Designing a minibinder against Mycoplasma NusB

The target is NusB, a transcription antitermination protein from Mycoplasma; the sequence used may be one domain of it. The site spans helices and neighboring loops, with a mix of nonpolar, polar and charged side chains.

Target sequence: METSSSAIWKRRVSVVQVIYSELITDQDFSKIDLSDQRDNWIDFENKIFDNYLNNKHKYISLVESYLKSNWSLERLNTLCASILLEAISEFYVFKTPVKVLITESVKTAKNYCDENEYRIVNRVLEDFLKNEAVNT

Starting binder, 92 residues: DFEEILEELEKAFEEILEIFEEELENDDDDDDDDDDDAEFAIFLFFYGIFNIVGRFFDAIPQGGSHNSSEKWKELEKLLKQAAEKVNEILEQ

Backbone model:
Amino acid sequence: METSSSAIWKRRVSVVQVIYSELITDQDFSKIDLSDQRDNWIDFENKIFDNYLNNKHKYISLVESYLKSNWSLERLNTLCASILLEAISEFYVFKTPVKVLITESVKTAKNYCDENEYRIVNRVLEDFLKNEAVNT
Amino acid sequence: DFEEILEELEKAFEEILEIFEEELENDDDDDDDDDDDAEFAIFLFFYGIFNIVGRFFDAIPQGGSHNSSEKWKELEKLLKQAAEKVNEILEQ
Repeated sequence: METSSSAIWKRRVSVVQVIYSELITDQDFSKIDLSDQRDNWIDFENKIFDNYLNNKHKYISLVESYLKSNWSLERLNTLCASILLEAISEFYVFKTPVKVLITESVKTAKNYCDENEYRIVNRVLEDFLKNEAVNT
Repeated sequence: DFEEILEELEKAFEEILEIFEEELENDDDDDDDDDDDAEFAIFLFFYGIFNIVGRFFDAIPQGGSHNSSEKWKELEKLLKQAAEKVNEILEQ
């Protein structure tokens, strides 16, 4: 049983839920007191979410650059967008190994999204991580 | 069950919006009480959002992928409509 791995995955999902809530409400969560929602968070979730908040516009632009040319983030399923934004932020904060990041993010998408949607998550992350290795 | 969650969401948001509208109607005068009441209503709104989103994530069954996508779209529509109404009320 992978209790440690499953616990980490659930922590990623917790961050995805908060990002999803911000995107769907079109609010700025850097201006809202989230202490109650973050009560059970440890350094892992806090750093990923704080980094996302500090780089939200940049990461949205990155995701859009890997979508079809006539697509914006709003045309992408909001949950898929949230999974991608968590993954990108986690990559920059913790340098999570590429295989782990893709596997765990696609696992999240498979649990909550349709096949077309989780294939988009997989493709965007693969392209992002390949290009970031080249551009660094 | 998704339908029960959606009914609770609609009921909770109507209650929050009624509180919001009552606070704003009483706040036609420009005093500091307006800011405290608006902040509390916003807190209740997001507390409700997080509770419902968390319950949706916990309640999604394994399998039935077509049904799940449709229920997510219903949730998303309701949350966006509620957020837009709160924003409109705050701009008044």

Every structure and binding outcome here comes from computation, not experiment. Each mutant is made from the parent sequence, meaning the best design so far. Residues belong to the binder unless marked as the target's.

1. Tyr47, on binder helix 2, grazes target Gln37. What does Tyr47Asn do? Prediction: binding is about the same, and the parent sequence stays. Asn47 hydrogen bonds to target Gln37, but such a bond may do little more than replace bonds to water.

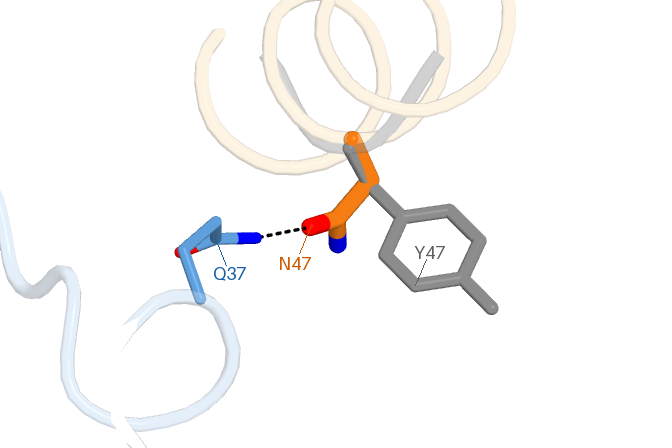
Tyr47Asn beside target Gln37, with the old side chain gray, the new one orange and the target blue. Throughout, dashed lines are the polar contacts of just the one model drawn; the description keeps to bonds found in a majority of the models.

2. Phe50 rests against target Val18, Ser21, Phe29, Leu34 and Gln37, Gln62 brushes target Asn111, and Glu76 lies on target Ile24. How do Phe50Ile, Gln62Ile and Glu76Lys fare together? Prediction: binding is weaker, and the mutant is dropped. It cannot be placed reliably on the target, and this result alone singles out none of the replacements.

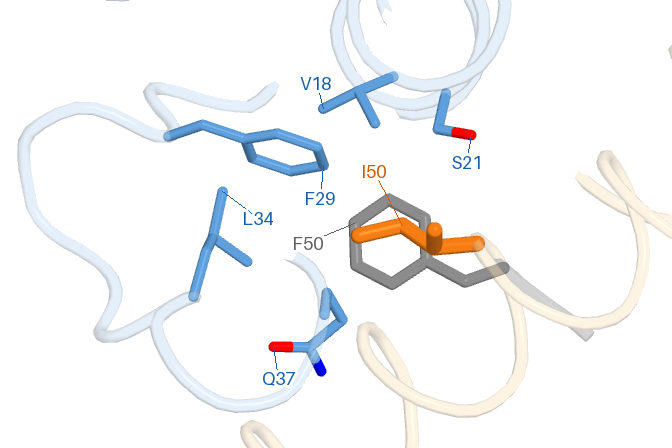
Phe50Ile among target Val18, Ser21, Phe29, Leu34 and Gln37.

3. Glu76 meets target Ile24 from helix 3. What if Glu76Ser shortens it and removes its charge? Prediction: binding is essentially unchanged, so Glu76 stays. Ser76 still touches target Ile24 and hydrogen bonds to target Tyr20, while Gly63 and Ser69 gain bonds to target Asn111 and Glu117, respectively. The negative charge appears dispensable.

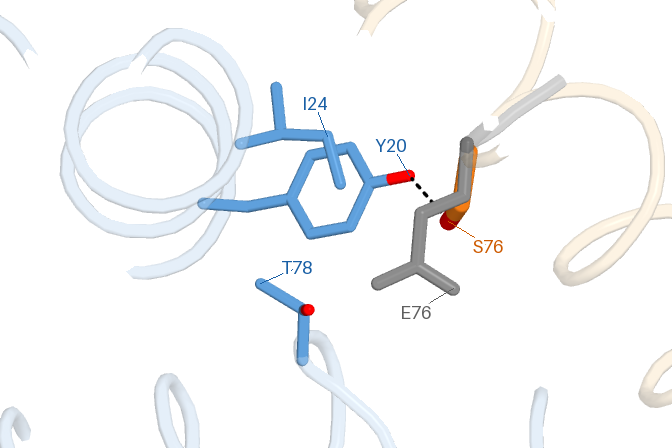
Glu76Ser with target Tyr20, Ile24 and Thr78.

4. Phe57, on helix 2, sits among target Val13, Gln17, Leu79 and Tyr112. What follows from Phe57Asn? Prediction: weaker binding, so Phe57 remains. No dependable bound arrangement emerges. A small polar amide probably cannot stand in for a ring in these largely nonpolar surroundings.

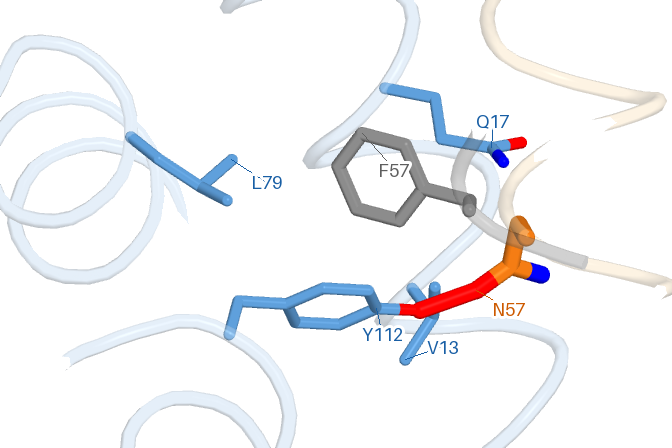
Phe57Asn with target Val13, Gln17, Leu79 and Tyr112.

5. Phe45, on helix 2, only just reaches target Thr25. Does Phe45Ser matter? Prediction: binding hardly changes, and the parent sequence stands. Ser45 has no lasting target contact, Phe46 loses target Phe29, and Phe50 loses target Val18. The ring at 45 seems peripheral.

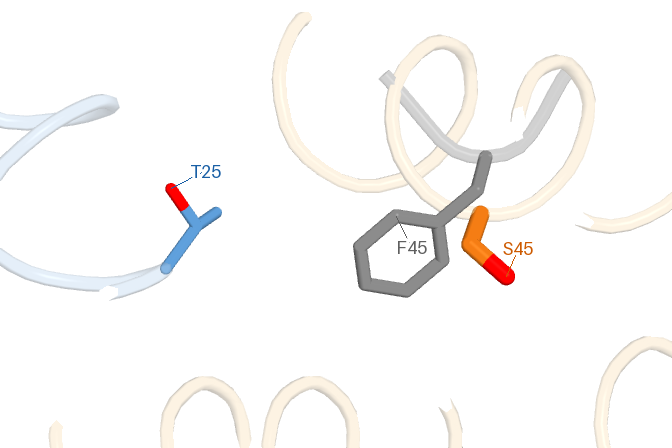
Phe45Ser near target Thr25.

6. Glu76Asp keeps the charge next to target Ile24 on a shorter side chain. What is the effect? Prediction: binding is comparable, and the replacement is not kept. Asp76 lies against target Tyr20 and Ile24 and hydrogen bonds to target Tyr20 and Thr78. Ser69 gains contacts too, but Phe50 and Val53 lose some packing, which may offset the gains.

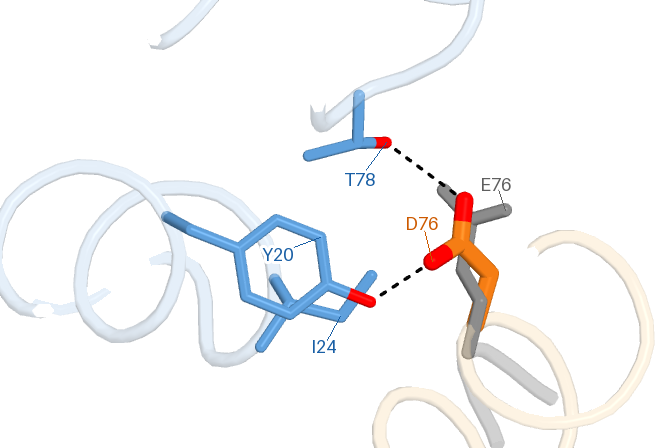
Glu76Asp with target Tyr20, Ile24 and Thr78.

7. Phe57Tyr adds a hydroxyl to the ring that contacts target Val13, Gln17, Leu79 and Tyr112. How does this mutant compare? Prediction: it binds more weakly and is set aside. Its position on the target is uncertain; the hydroxyl may lack room, or be buried without a hydrogen-bond partner.

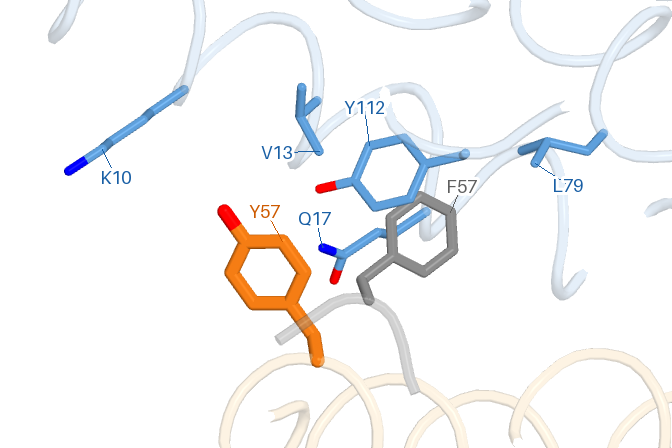
Phe57Tyr laid onto the parent sequence's pose, with target Lys10, Val13, Gln17, Leu79 and Tyr112.

8. What happens when Glu76Lys alone reverses the charge beside target Ile24? Prediction: binding weakens, and Glu76 is retained. There is no trustworthy complex to inspect. Since serine and aspartate are tolerated, lysine's positive charge or length is the likely problem, and it could account for mutant 2.

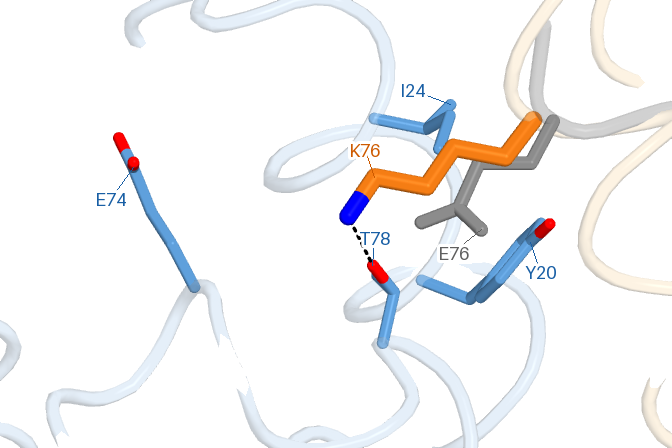
Glu76Lys with target Tyr20, Ile24, Glu74 and Thr78.

9. Phe43, on helix 2, makes glancing contact with target Asp36. What does Phe43Ser do? Prediction: binding is stronger, and this mutant becomes the parent sequence. Ser43 only skims target Asp33 and Gln37, so the contacts do not explain the gain. A small polar residue may suit this acidic loop better than a bulky ring.

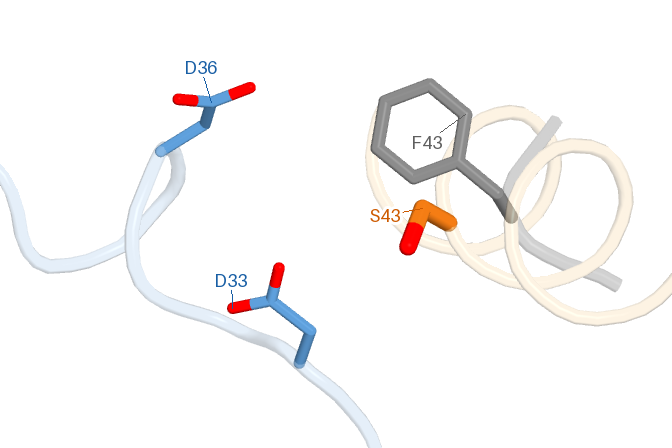
Phe43Ser with target Asp33 and Asp36.

10. Ile49, on helix 2, lightly touches target Ser21. Does trimming one carbon with Ile49Val make a difference? Prediction: binding stays level, and Ile49 remains. Valine makes the same faint contact, suggesting that the extra carbon contributes little.

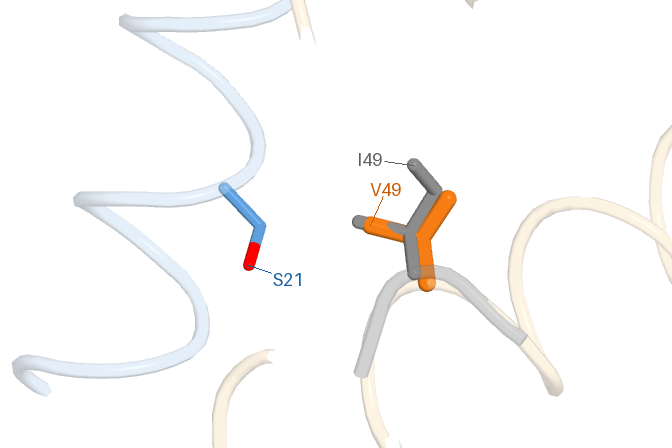
Ile49Val beside target Ser21.

11. On helix 3, Ser69 now hydrogen bonds to target Asp114 and Glu117, Leu79 leans on target Ile24, and Val86 has no regular partner. What comes of Ser69Arg, Leu79Ile and Val86Tyr together? Prediction: binding is far stronger, and all three are carried forward. Arg69 forms a salt bridge with target Glu117, Ile79 keeps target Ile24, and Tyr86 grazes target Gln27. Elsewhere, Ser43 gains hydrogen bonds to target Asp33 and Gln37, Tyr47 settles against target Gln37, and Lys80 leaves target Ile24. Charge pairing may help, but no replacement is tested alone.

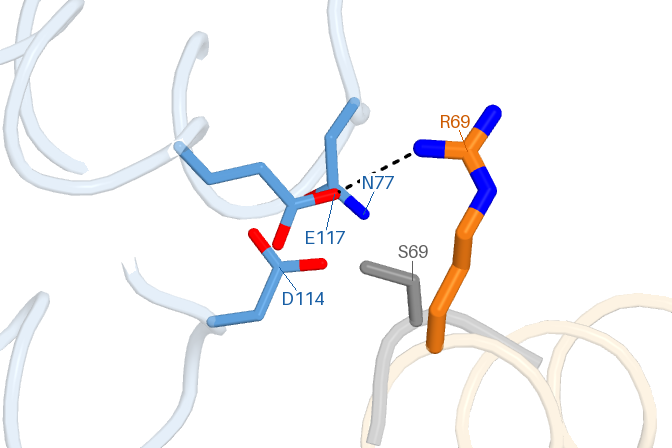
Ser69Arg with target Asn77, Asp114 and Glu117.

12. Pro61, on helix 2, contacts target Tyr112. How does Pro61Ala fare? Prediction: stronger binding makes this the new parent sequence. Ala61 keeps the contact, while Ser65 in the following loop now meets target Tyr112 and hydrogen bonds to the backbone of target Lys110 and Cys113. Removing proline's backbone constraint may let the loop fit more closely.

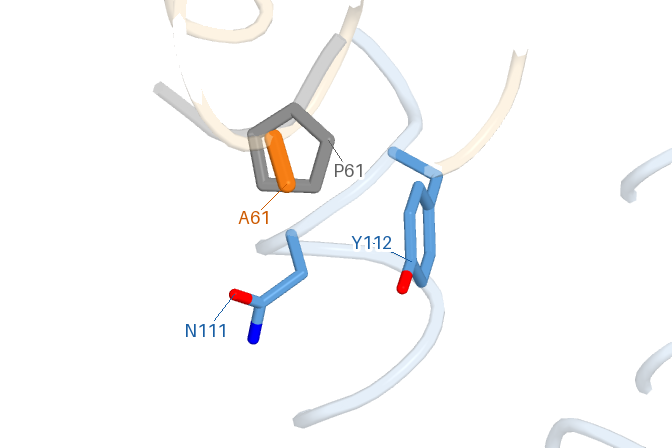
Pro61Ala with target Asn111 and Tyr112.

13. Trp72, on helix 3, lies against target Tyr20 and Leu79 and hydrogen bonds to the backbone of target Tyr112. What does Trp72Thr do? Prediction: the mutant binds more weakly, so Trp72 stays. Thr72 scarcely reaches target Tyr20. Phe57 picks up that tyrosine, but Leu75 loses it, and Ser65 loses target Cys113. Threonine is probably too short to replace either the indole's surface or its hydrogen bond.

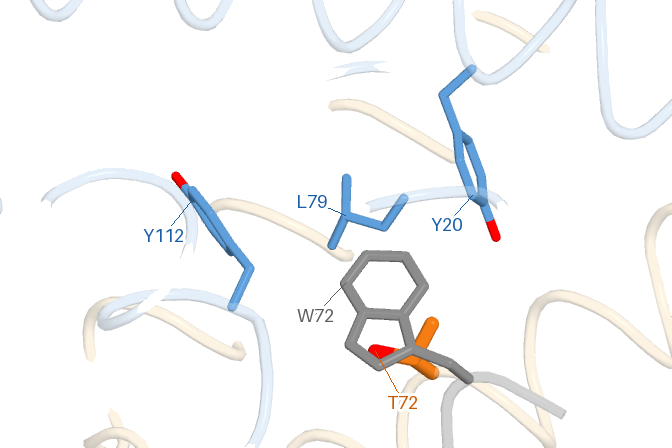
Trp72Thr with target Tyr20, Leu79 and Tyr112.

14. Ile49 now brushes target Ser21 and Thr25. How does Ile49Val behave in this background? Prediction: binding is again much the same, and the replacement is passed over. Val49 retains only the light touch on target Ser21, consistent with a minor role.

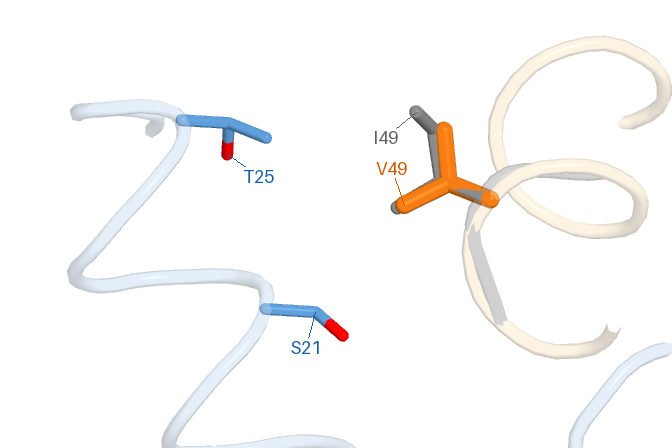
Ile49Val with target Ser21 and Thr25.

15. Phe50, on helix 2, still contacts target Val18, Ser21, Phe29, Leu34 and Gln37. What does Phe50Ile do by itself? Prediction: binding is stronger, and Ile50 joins the parent sequence. It keeps target Val18, Phe29 and Gln37, while Ser43 gains packing against target Asp33 and Phe57 against target Val16. The smaller side chain may let the helix seat better. This replacement is also in mutant 2, with different companions and an earlier background, so a group's outcome need not apply to each member.

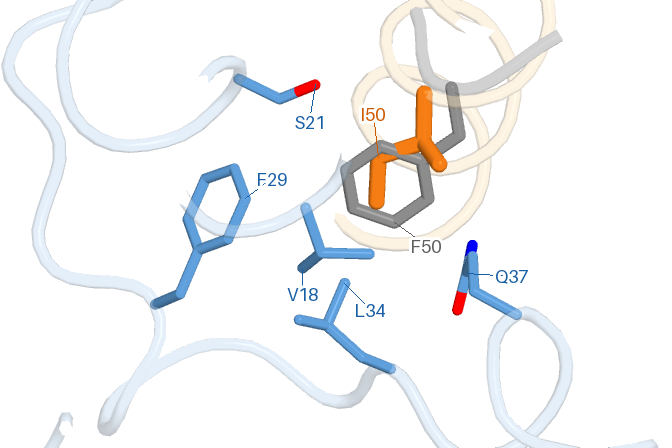
Phe50Ile with target Val18, Ser21, Phe29, Leu34 and Gln37.

16. Tyr47 now rests on target Asp36 and Gln37. What if Tyr47Gly removes its side chain? Prediction: there is no clear change in binding, and Tyr47 stays. Gly47 is marginally in contact with target Leu34 and Gln37, Ile50 gains target Leu34, and Ala83 loses target Thr25. As with asparagine here, the ring appears optional.

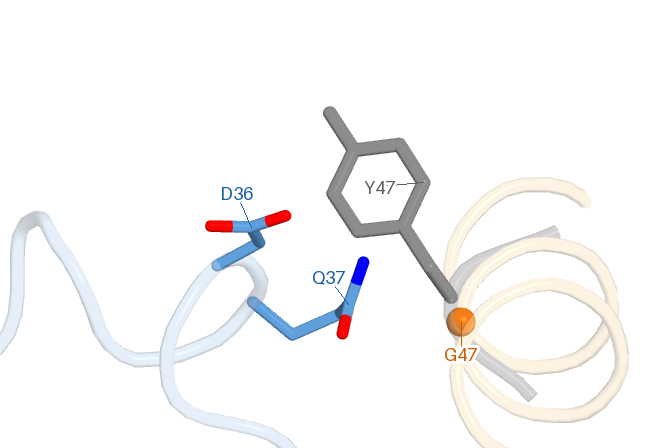
Tyr47Gly with target Asp36 and Gln37.

17. Ser65 hydrogen bonds to the backbone of target Lys110 and Cys113 and nestles against target Tyr112 and Cys113. What follows when Ser65Ala removes its hydroxyl? Prediction: binding holds about steady, and the parent sequence is kept. Ala65 preserves the packing without the hydrogen bonds, suggesting that the loop's fit matters more than those bonds.

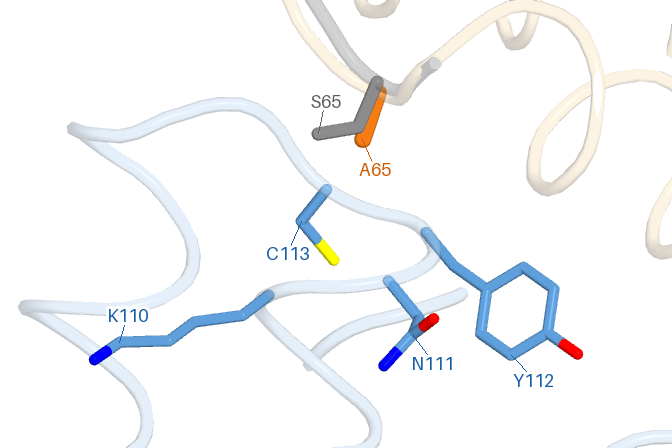
Ser65Ala with target Lys110, Asn111, Tyr112 and Cys113.

The best design overall is mutant 15, carrying Phe43Ser, Phe50Ile, Pro61Ala, Ser69Arg, Leu79Ile and Val86Tyr. Its predicted binding is far stronger than the starting binder's, and its interface is modelled with confidence.

Final sequence: DFEEILEELEKAFEEILEIFEEELENDDDDDDDDDDDAEFAISLFFYGIINIVGRFFDAIAQGGSHNSREKWKELEKLIKQAAEKYNEILEQ

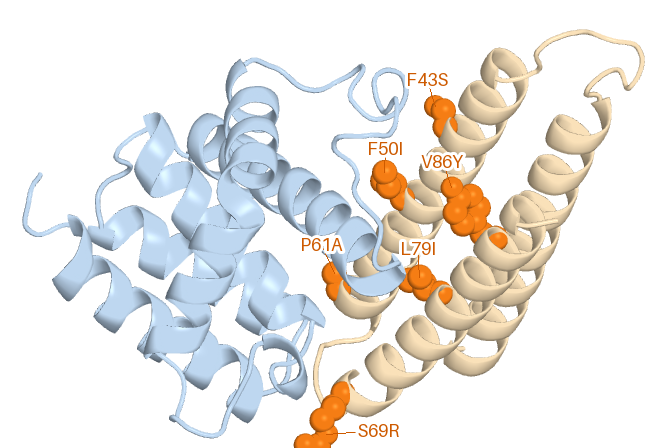
The final complex, with the target pale blue, the binder pale orange and side chains that differ from the start as orange spheres.

What does this target want from a binder? The predictions favor two aromatic anchors: Phe57 against target Val13, Val16, Gln17, Leu79 and Tyr112, and Trp72 against target Tyr20, Leu79 and Tyr112, with a hydrogen bond to the backbone of the last. Phe46, Val53 and Ile60 extend this nonpolar face, though none is varied.

Around the anchors, the predictions favor isoleucine over phenylalanine at 50, a small polar serine at 43 beside the acidic loop, and alanine over proline at 61. Arg69, Ile79 and Tyr86 are supported only as a set, and the Arg69 salt bridge is not among the final modelled contacts. Positions 45, 47, 49 and 65 tolerate the smaller residues tried, and 76 accepts glutamate, aspartate or serine. The predictions argue against asparagine or tyrosine at 57, threonine at 72 and lysine at 76, and against assuming that an added hydrogen bond will strengthen binding.